Mutations in a minibinder against a META domain-containing protein

The target is a META domain-containing protein with the sequence: MLNKKSLIATLLVSLCTSSLSAQTKSVDLDDLHGNWHLRTMDGKDVRKARAILDFDAKNMKLNGFDGCNRMSSELKTNNETLKSTKLAATRMGCRQSIHSYVRKRLHRTVKEGFTVTEATQNGIEGILVKSSKHELFFKWMSS

The starting minibinder has the sequence: GIEALFERIYAILYDNLGLPIEVLDRLHERIKRRVRADRELYEKLMNAKDDDEIFFILYRNFIKNGN

Computed backbone of the complex, before any changes:
């Protein structure tokens, strides 16, 4: 080992630059504005439930269709985490079990708080909505 | 034509909404009146590629705001 001080300086620079590779691209709140159709929940195909997240970034609202009912809420942000508060939904029952399965877990997800990242599943570009308990993939709804 | 579209819409409402039949029937009649009066909405529904797109059009125009 001919130059101990030079090797230490080189390693420290390399270590500092390597920390940038671990970051996941998050989605800007303004880019979320609009309607998103739920396609998968925890790896399960739930497209038939027709659940929708409807982000109103200008008014800080998160509305949608929970698989059974229209829902509305206020959207809050804390750093990268988003969350629904004052969540309200009409109380109508669902006819099929997949709709009830989705409603329960979608409500849990948006109430507990979630992050949003860009993702692709099966060649479909969309967003990945992740909470502590659930991972949901949404596709943009064209107007 | 338009009558086949209305039958398809009723099936979509029935499958996805937990509304009592009386309420579904009133919503369906409201949708029919609106579609007959709104050429742009009619064209969107007729050009929808699948039931998902039809439901999303119905969400935006009738379900989101309760109209």
């Amino acid at each position: 080992m001919l130059n101990k001080k030079s090797l230490i300086a080189t390693l420290l620079v390399s270590l500092c630059t390597s920390s940038l590779s671990a970051q996941t691209k998050s989605v800007d709140l303004d880019d979320l504005h609009g309607n998103w159709h739920l396609r998968t929940m925890d790896g399960k195909d739930v497209r038939k439930a027709r659940a929708i997240l409807d982000f109103d970034a200008k008014n800080m609202k998160l509305n949608g269709f929970d698989g059974c009912n229209r829902m509305s809420s206020e959207l809050k942000t804390n750093n990268e985490t988003l969350k629904s508060t004052k969540l309200a939904a009409t109380r109508m029952g669902c006819r099929q079990s997949i709709h009830s399965y989705v409603r329960k877990r979608l409500h849990r997800t948006v109430k507990e708080g979630f992050t949003v990242t860009e993702a692709t599943q099966n060649g479909i570009e969309g967003i990945l909505v992740k909470s502590s308990k659930h991972e949901l993939f949404f596709k943009w709804m064209s107007s | 034509g338009i009558e086949a579209l209305f039958e398809r819409i009723y099936a979509i409402l029935y499958d996805n909404l937990g509304l009592p039949i009386e309420v579904l029937d009133r919503l369906h009649e409201r949708i029919k009146r609106r579609v007959r009066a709104d050429r742009e909405l009619y064209e969107k529904l007729m050009n929808a590629k699948d039931d998902d797109e039809i439901f999303f059009i119905l969400y935006r125009n009738f379900i989101k705001n309760g109209n």

All structures here are predicted, and every binding outcome is computed from them rather than measured.

1. The first design mutates binder Leu17 to Val and Leu24 to Phe. Leu17, in a loop, rests on target Phe65 and hydrogen-bonds through its backbone to target Arg95, which Leu24 in helix 2 only grazes. Computationally, this design binds comparably to the starting binder, which remains the current lead. Val17 keeps the Phe65 contact without the hydrogen bond and Phe24 has no steady partner, so a smaller hydrophobic residue seems tolerable at position 17.

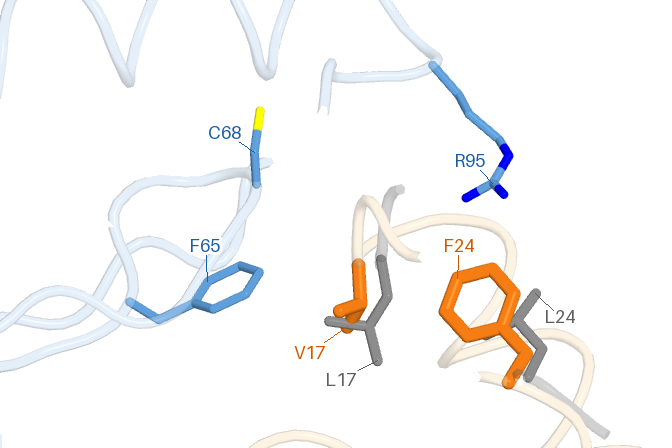
Leu17 to Val and Leu24 to Phe, with old side chains gray, new ones orange, and target Phe65, Cys68 and Arg95 blue. The close-ups each come from a single predicted structure, whose polar contacts are dashed; a bond that most other predictions lack is treated as absent in the text.

2. Binder Asn16, lying against target His99 from helix 1, becomes Asp, and Arg60, hydrogen-bonded from helix 4 to target Asn35, Met141 and Ser142, becomes Lys. The prediction is a probable improvement, and both mutations enter the current lead. Asp16 forms salt bridges with target Lys48 and Arg50, and the nearby backbone gains hydrogen bonds to target Gln96 and His99. Lys60 merely brushes Ser142, so charge pairing at position 16 is the likelier cause, although neither mutation is tested alone.

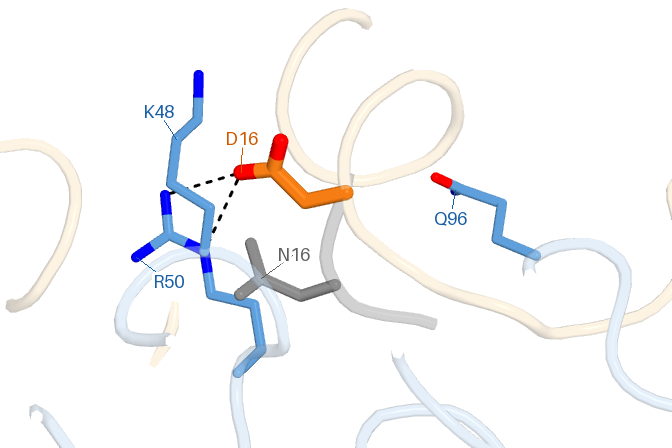
Asn16 to Asp beside target Lys48, Arg50 and Gln96, with the old binder laid onto the new pose.

3. Binder Leu13, grazing target Arg95 from helix 1, becomes Gln, and loop residue Leu19, which contacts target Cys68 and Arg95, becomes Val. Predicted affinity is greatly reduced. Val19 keeps its partners and adds target Met92, but binder Asp15, Asp16 and Leu17 each lose a contact. A polar residue in the helix or a β-branched one in the loop may displace this segment.

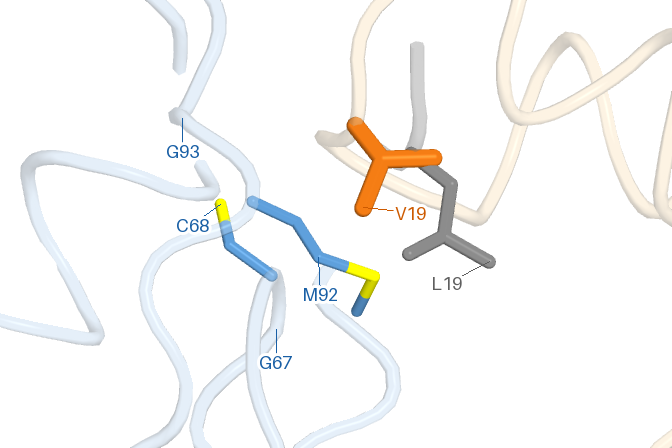
Leu19 to Val beside target Gly67, Cys68, Met92 and Gly93.

4. This design mutates binder Leu17 to Gln, Phe56 to Gly and Asn65 to Asp. Leu17 lies against target Arg50 and Gly67, Phe56 in helix 4 covers target Asn35, Met141 and Ser142, and loop residue Asn65 has no steady partner. Predicted binding moves sharply downward. Gln17 shifts to target Phe65, Gly56 hardly reaches Met141, and binder Gly18 loses its backbone bond to Gly67. Removing two hydrophobic side chains plausibly loosens both the loop and the helix.

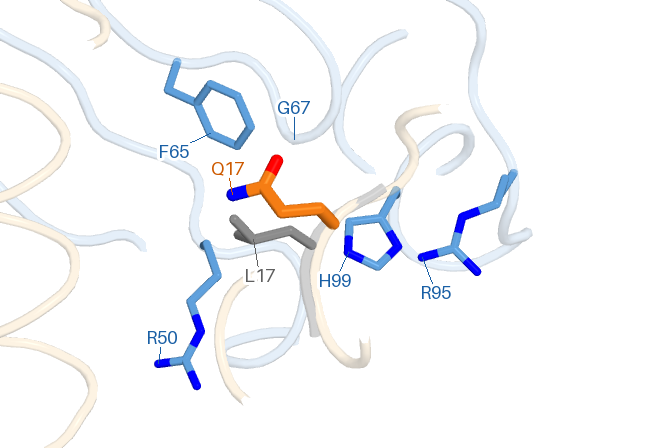
Leu17 to Gln beside target Arg50, Phe65, Gly67 and Arg95.

5. Binder Asp16, paired with target Lys48 and Arg50, becomes Pro; Leu19, on target Cys68, becomes Ala; and Ile21 in helix 2, on target Arg95, becomes Glu. With these mutations, the complex is expected to be less stable. Pro16 meets target Phe65 and His99 but cannot form salt bridges, Ala19 trades Cys68 for target Met92, and Glu21 makes no lasting contact. Lost charge pairing and lost packing may both contribute.

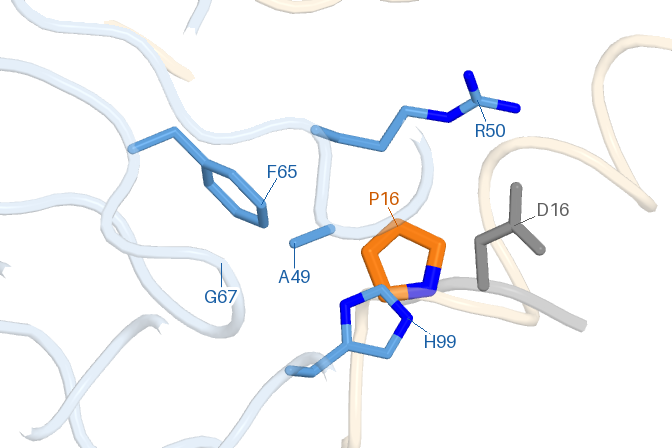
Asp16 to Pro beside target Arg50, Phe65 and His99, with the old binder laid onto the new pose.

6. Binder Arg8 in helix 1 becomes Ser, Lys44 in helix 3 becomes Gln, and Phe56 becomes Val. Only Phe56 steadily touches the target, at Asn35, Met141 and Ser142. Computationally, the design binds more favorably than the current lead and replaces it. Val56 retains Asn35 and Met141, while binder Tyr59 gains packing and a hydrogen bond with target Asp54. The smaller side chain may let helix 4 settle better, though the other two mutations could contribute.

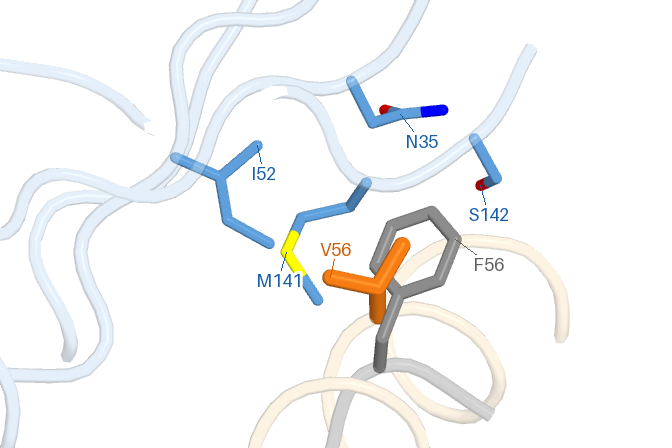
Phe56 to Val beside target Asn35, Ile52, Met141 and Ser142.

7. The binder mutations are Leu17 to Phe and, in helix 4, Asp51 to Glu and Asp52 to Gly. Leu17 rests on target Arg50 and Phe65, Asp51 grazes Arg50, and Asp52 forms salt bridges with target Arg39, Arg47 and Arg50. Modelling points to a probable severe impairment. The binder cannot be placed reliably, so its new contacts are unknown, but removing the carboxylate that faces three arginines is a plausible cause.

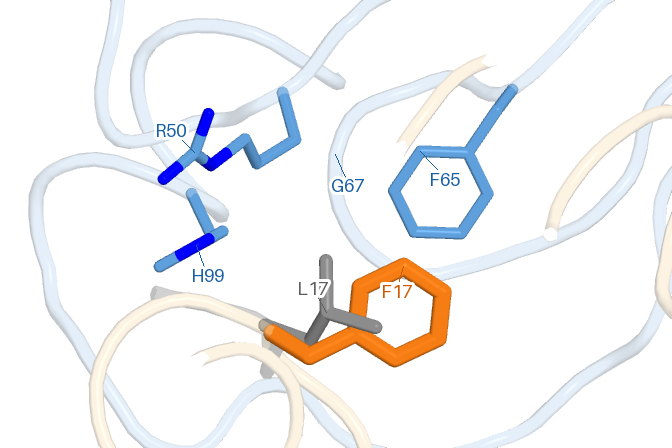
Leu17 to Phe beside target Arg50, Phe65, Gly67 and His99.

8. Binder Asp52, the partner of those arginines, becomes Tyr, and Tyr59 becomes Phe. Tyr59 lies across target Ile52, Gly64 and Phe65 and hydrogen-bonds to target Asp54. Predicted affinity falls steeply, and no dependable binding geometry emerges. The design gives up both a charge and a hydrogen-bonding hydroxyl, and their costs cannot be separated.

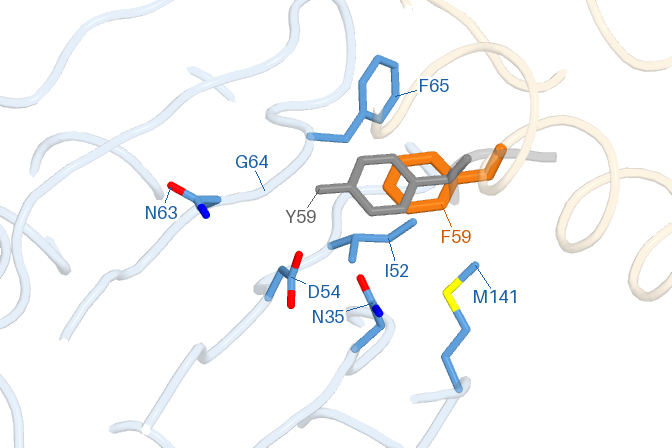
Tyr59 to Phe beside target Ile52, Asp54, Gly64 and Phe65.

9. Binder Tyr14, whose backbone bonds to target Arg95 from helix 1, becomes Met. In helix 4, Glu53, on target Met141, becomes Arg, and Phe55, on target Arg50, Ile52 and Phe65, becomes Trp. Predicted binding shows no clear direction, and the current lead stands. The new residues keep these contacts, and Trp55 adds a hydrogen bond to the Arg50 backbone. That gain may be offset by Arg53 approaching the like-charged target Lys139 and by the loss of bonds to target Gln96.

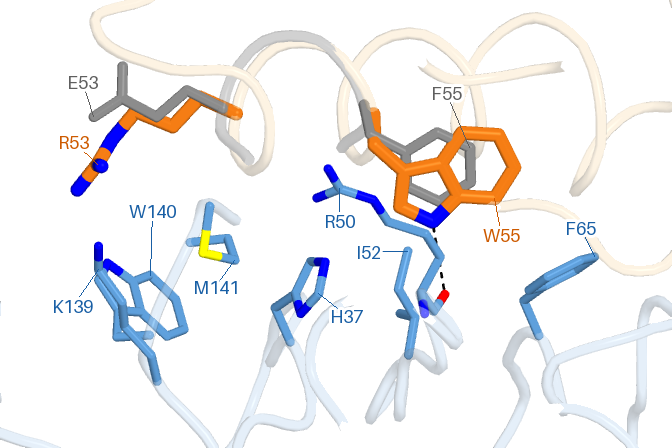
Phe55 to Trp and Glu53 to Arg beside target Arg50, Ile52, Phe65, Lys139 and Met141.

10. Binder Pro20, a loop residue touching target Met92, becomes Ile, and Phe55, seated on target Arg50, Ile52 and Phe65, becomes Arg. The resulting complex is expected to be far less stable, and its arrangement is uncertain. Arg55 would bring positive charge to a largely hydrophobic site beside Arg50, while losing proline may slacken the loop.

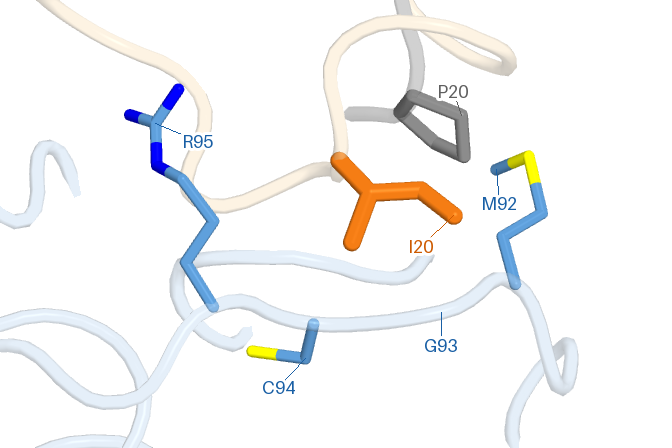
Pro20 to Ile beside target Met92, Gly93, Cys94 and Arg95.

11. Binder Leu19, on target Cys68 and Met92, becomes Met, and Lys60, hydrogen-bonded to target Ser142 and Ser143, becomes Phe. Computationally, binding is comparable to that of the current lead, which is retained. Met19 lies against target Phe65 and Cys68, while Phe60 only skims the surface. The Lys60 bonds appear dispensable, unless Met19 compensates for them.

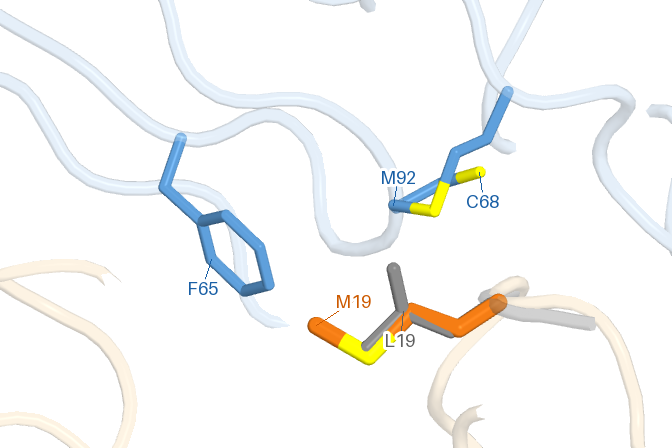
Leu19 to Met beside target Phe65, Cys68 and Met92.

12. Binder Pro20, on target Met92, becomes His, and Ile63 in helix 4, on target Phe65, becomes Gln. A large impairment is the probable result in the model. His20 moves to target Gly93 and Gln63 to target Arg70, and binder Lys64 loses its salt bridge with target Asp54. These more polar residues seem to be poor substitutes at two hydrophobic contacts.

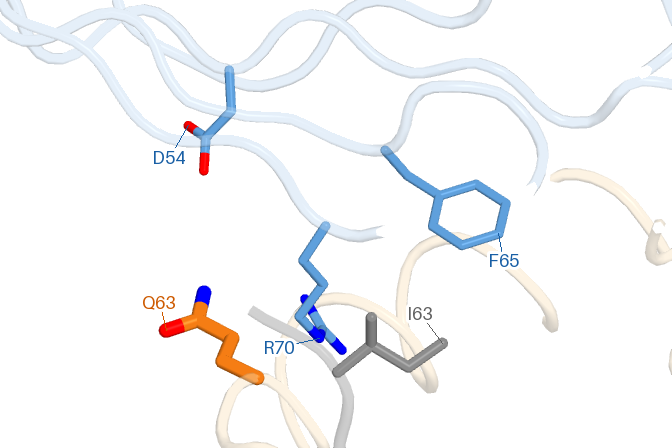
Ile63 to Gln beside target Asp54, Phe65 and Arg70.

13. This design mutates binder Ile12 to Leu, Asp16 to Gln and Ile63 to Trp. Ile12 in helix 1 grazes target Arg50, Asp16 pairs with target Lys48 and Arg50, and Ile63 touches target Phe65. Computed affinity is much reduced. Leu12 has no steady contact, Gln16 hydrogen-bonds to Arg50 without either salt bridge, and Trp63 lies on target Arg70. The lost charge and the departure from Phe65 are both likely costs.

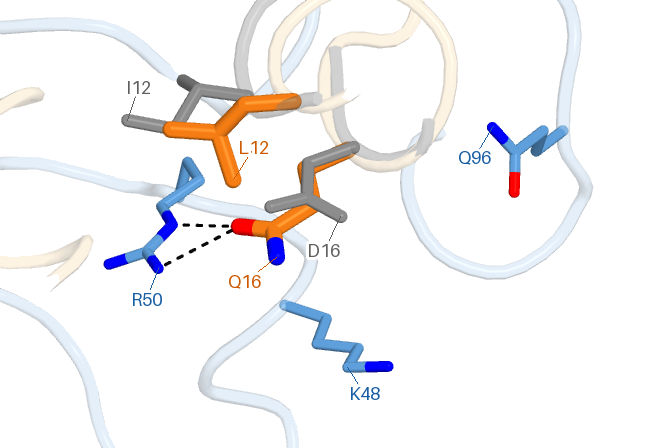
Asp16 to Gln and Ile12 to Leu beside target Lys48, Arg50 and Gln96.

14. Binder Asp52, facing the target's arginine cluster, becomes Glu, while Phe55 and Tyr59, which share target Ile52 and Phe65, become Met and Gly respectively. The predicted direction of binding is steeply downward. No trustworthy placement is found, perhaps because helix 4 loses two aromatic rings. Whether the longer acid alone would serve at position 52 remains open.

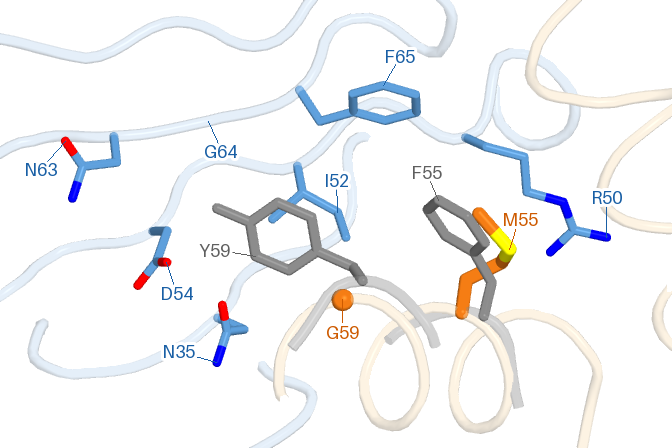
Tyr59 to Gly and Phe55 to Met beside target Arg50, Ile52, Asp54 and Phe65, with the variant laid onto the earlier design's pose.

15. Binder Asp52, paired with target Arg39, Arg47 and Arg50, becomes Asn, and loop residue Lys64, paired with target Asp54, becomes Ile. Given both mutations, the complex is predicted to be much less stable, with no well-defined orientation. Asn is close to Asp in shape, which suggests that charge matters here, although the Lys64 salt bridge is removed too.

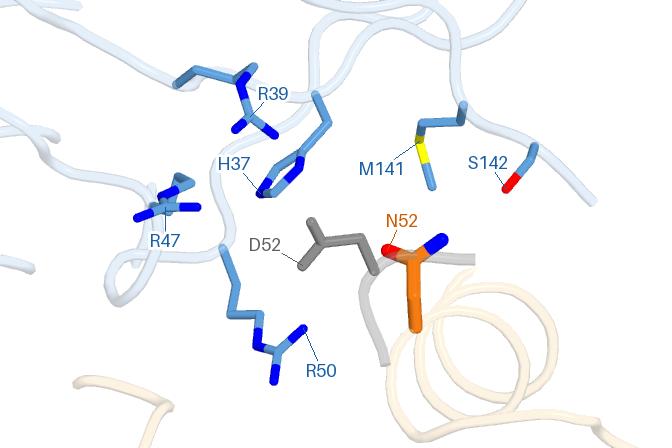
Asp52 to Asn beside target His37, Arg39, Arg47 and Arg50.

16. Binder Asp16, the partner of target Lys48 and Arg50, becomes Ile, and Phe55, on target Arg50, Ile52 and Phe65, becomes Glu. Computationally, the design binds far less favorably than the current lead. Its position on the target is unresolved, but both mutations look mismatched: one takes an acid from a basic site, and the other puts an acid against hydrophobic residues.

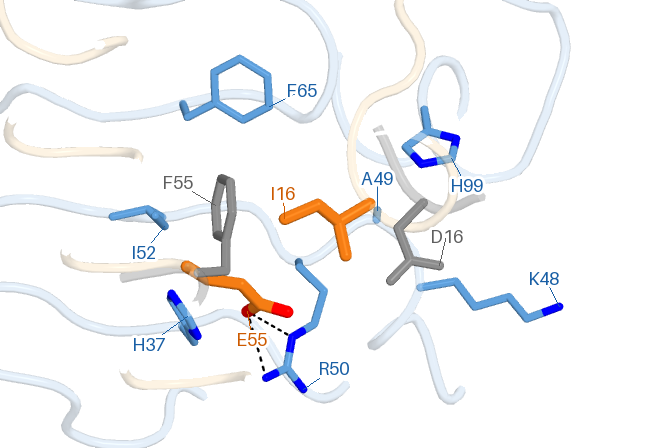
Asp16 to Ile and Phe55 to Glu beside target Lys48, Arg50, Ile52 and Phe65.

17. Binder Ile12, grazing target Arg50, becomes Val; loop residue Gly18, bonded backbone to backbone with target Gly67 and Arg95, becomes Ala; and Leu19, on target Cys68 and Met92, becomes Gln. The prediction is a probable impairment. Val12 still grazes Arg50, Ala18 meets target Cys94, Gln96 and His99 but loses the Gly67 bond, and Gln19 leaves Cys68. The added methyl group or the polar Gln may disturb the loop's close fit.

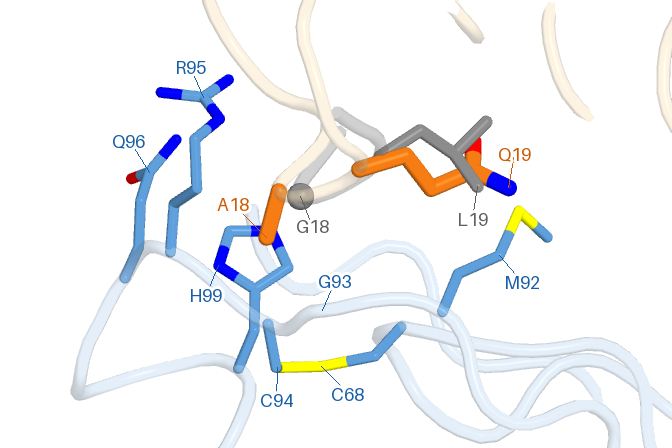
Gly18 to Ala and Leu19 to Gln beside target Cys68, Met92, Cys94, Arg95, Gln96 and His99.

18. Binder Ile12, at the edge of target Arg50, becomes Gln, and Tyr59, spanning target Ile52, Asp54, Gly64 and Phe65, becomes Leu. Predicted affinity is sharply reduced, and the model settles on no reliable complex. Leu lacks both the flat ring and the hydroxyl that suits Asp54, while Gln12 could weaken the binder's own packing.

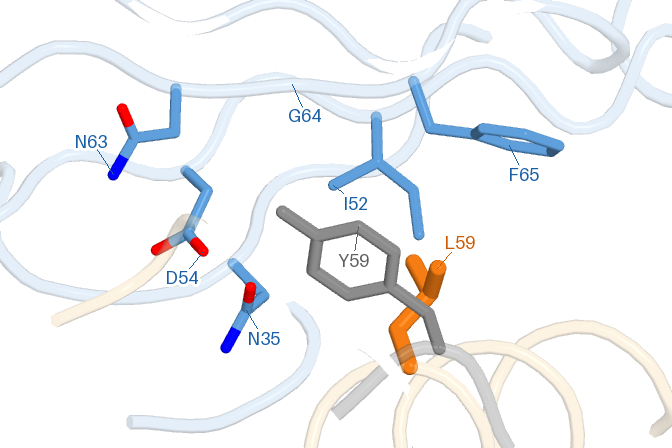
Tyr59 to Leu beside target Ile52, Asp54, Gly64 and Phe65, with the variant laid onto the earlier design's pose.

19. Binder Asp51, lightly touching target Arg50, becomes Gln, and the binder's C-terminal Asn67, which has no steady partner, becomes Asp. Predicted binding moves upward, and this design becomes the current lead. Gln51 still only brushes Arg50 and Asp67 remains unengaged, so the contacts do not explain the gain.

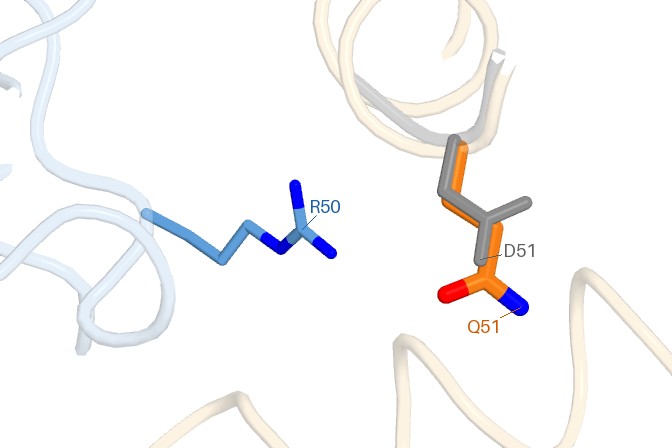
Asp51 to Gln beside target Arg50.

Design 19 is the best overall and is predicted to bind far better than the starting binder, with a confidently modelled interface. It carries Arg8 to Ser, Asn16 to Asp, Lys44 to Gln, Asp51 to Gln, Phe56 to Val, Arg60 to Lys and Asn67 to Asp.

Its sequence is: GIEALFESIYAILYDDLGLPIEVLDRLHERIKRRVRADRELYEQLMNAKDQDEIFVILYKNFIKNGD

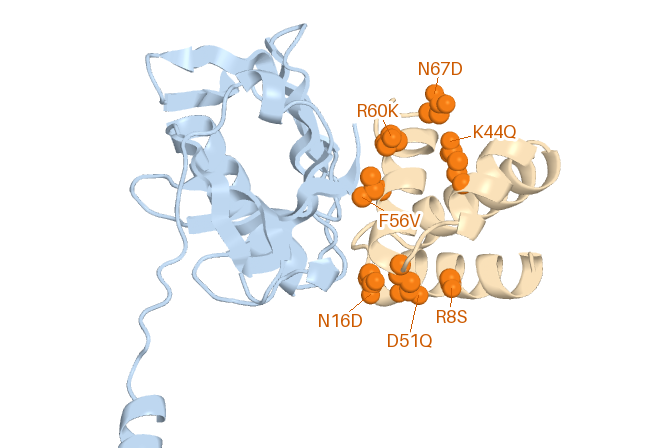
The whole final complex, with the target pale blue, the binder pale orange and side chains that differ from the start as orange spheres.

Because every design combines mutations, the needs of individual positions are inferred. The predictions favor two acidic anchors on the binder: Asp16 beside target Lys48 and Arg50, and Asp52 among target Arg39, Arg47 and Arg50. On helix 4 they favor an aromatic residue at position 55 and Tyr at 59 over target Ile52 and Phe65, with the tyrosine also bonding to target Asp54, supported by compact hydrophobic residues such as Val56 and Ile63. In the binder's first loop they favor hydrophobic side chains at 17 and 19, Gly at 18 and Pro at 20, an arrangement that allows backbone hydrogen bonds to target Gly67 and Arg95. Binder positions 14, 24, 53 and 60 appear more permissive. The predictions disfavor designs that neutralize either aspartate anchor, put a charge at 55, replace Tyr59, or introduce polar side chains at binder positions 17, 19, 20 or 63.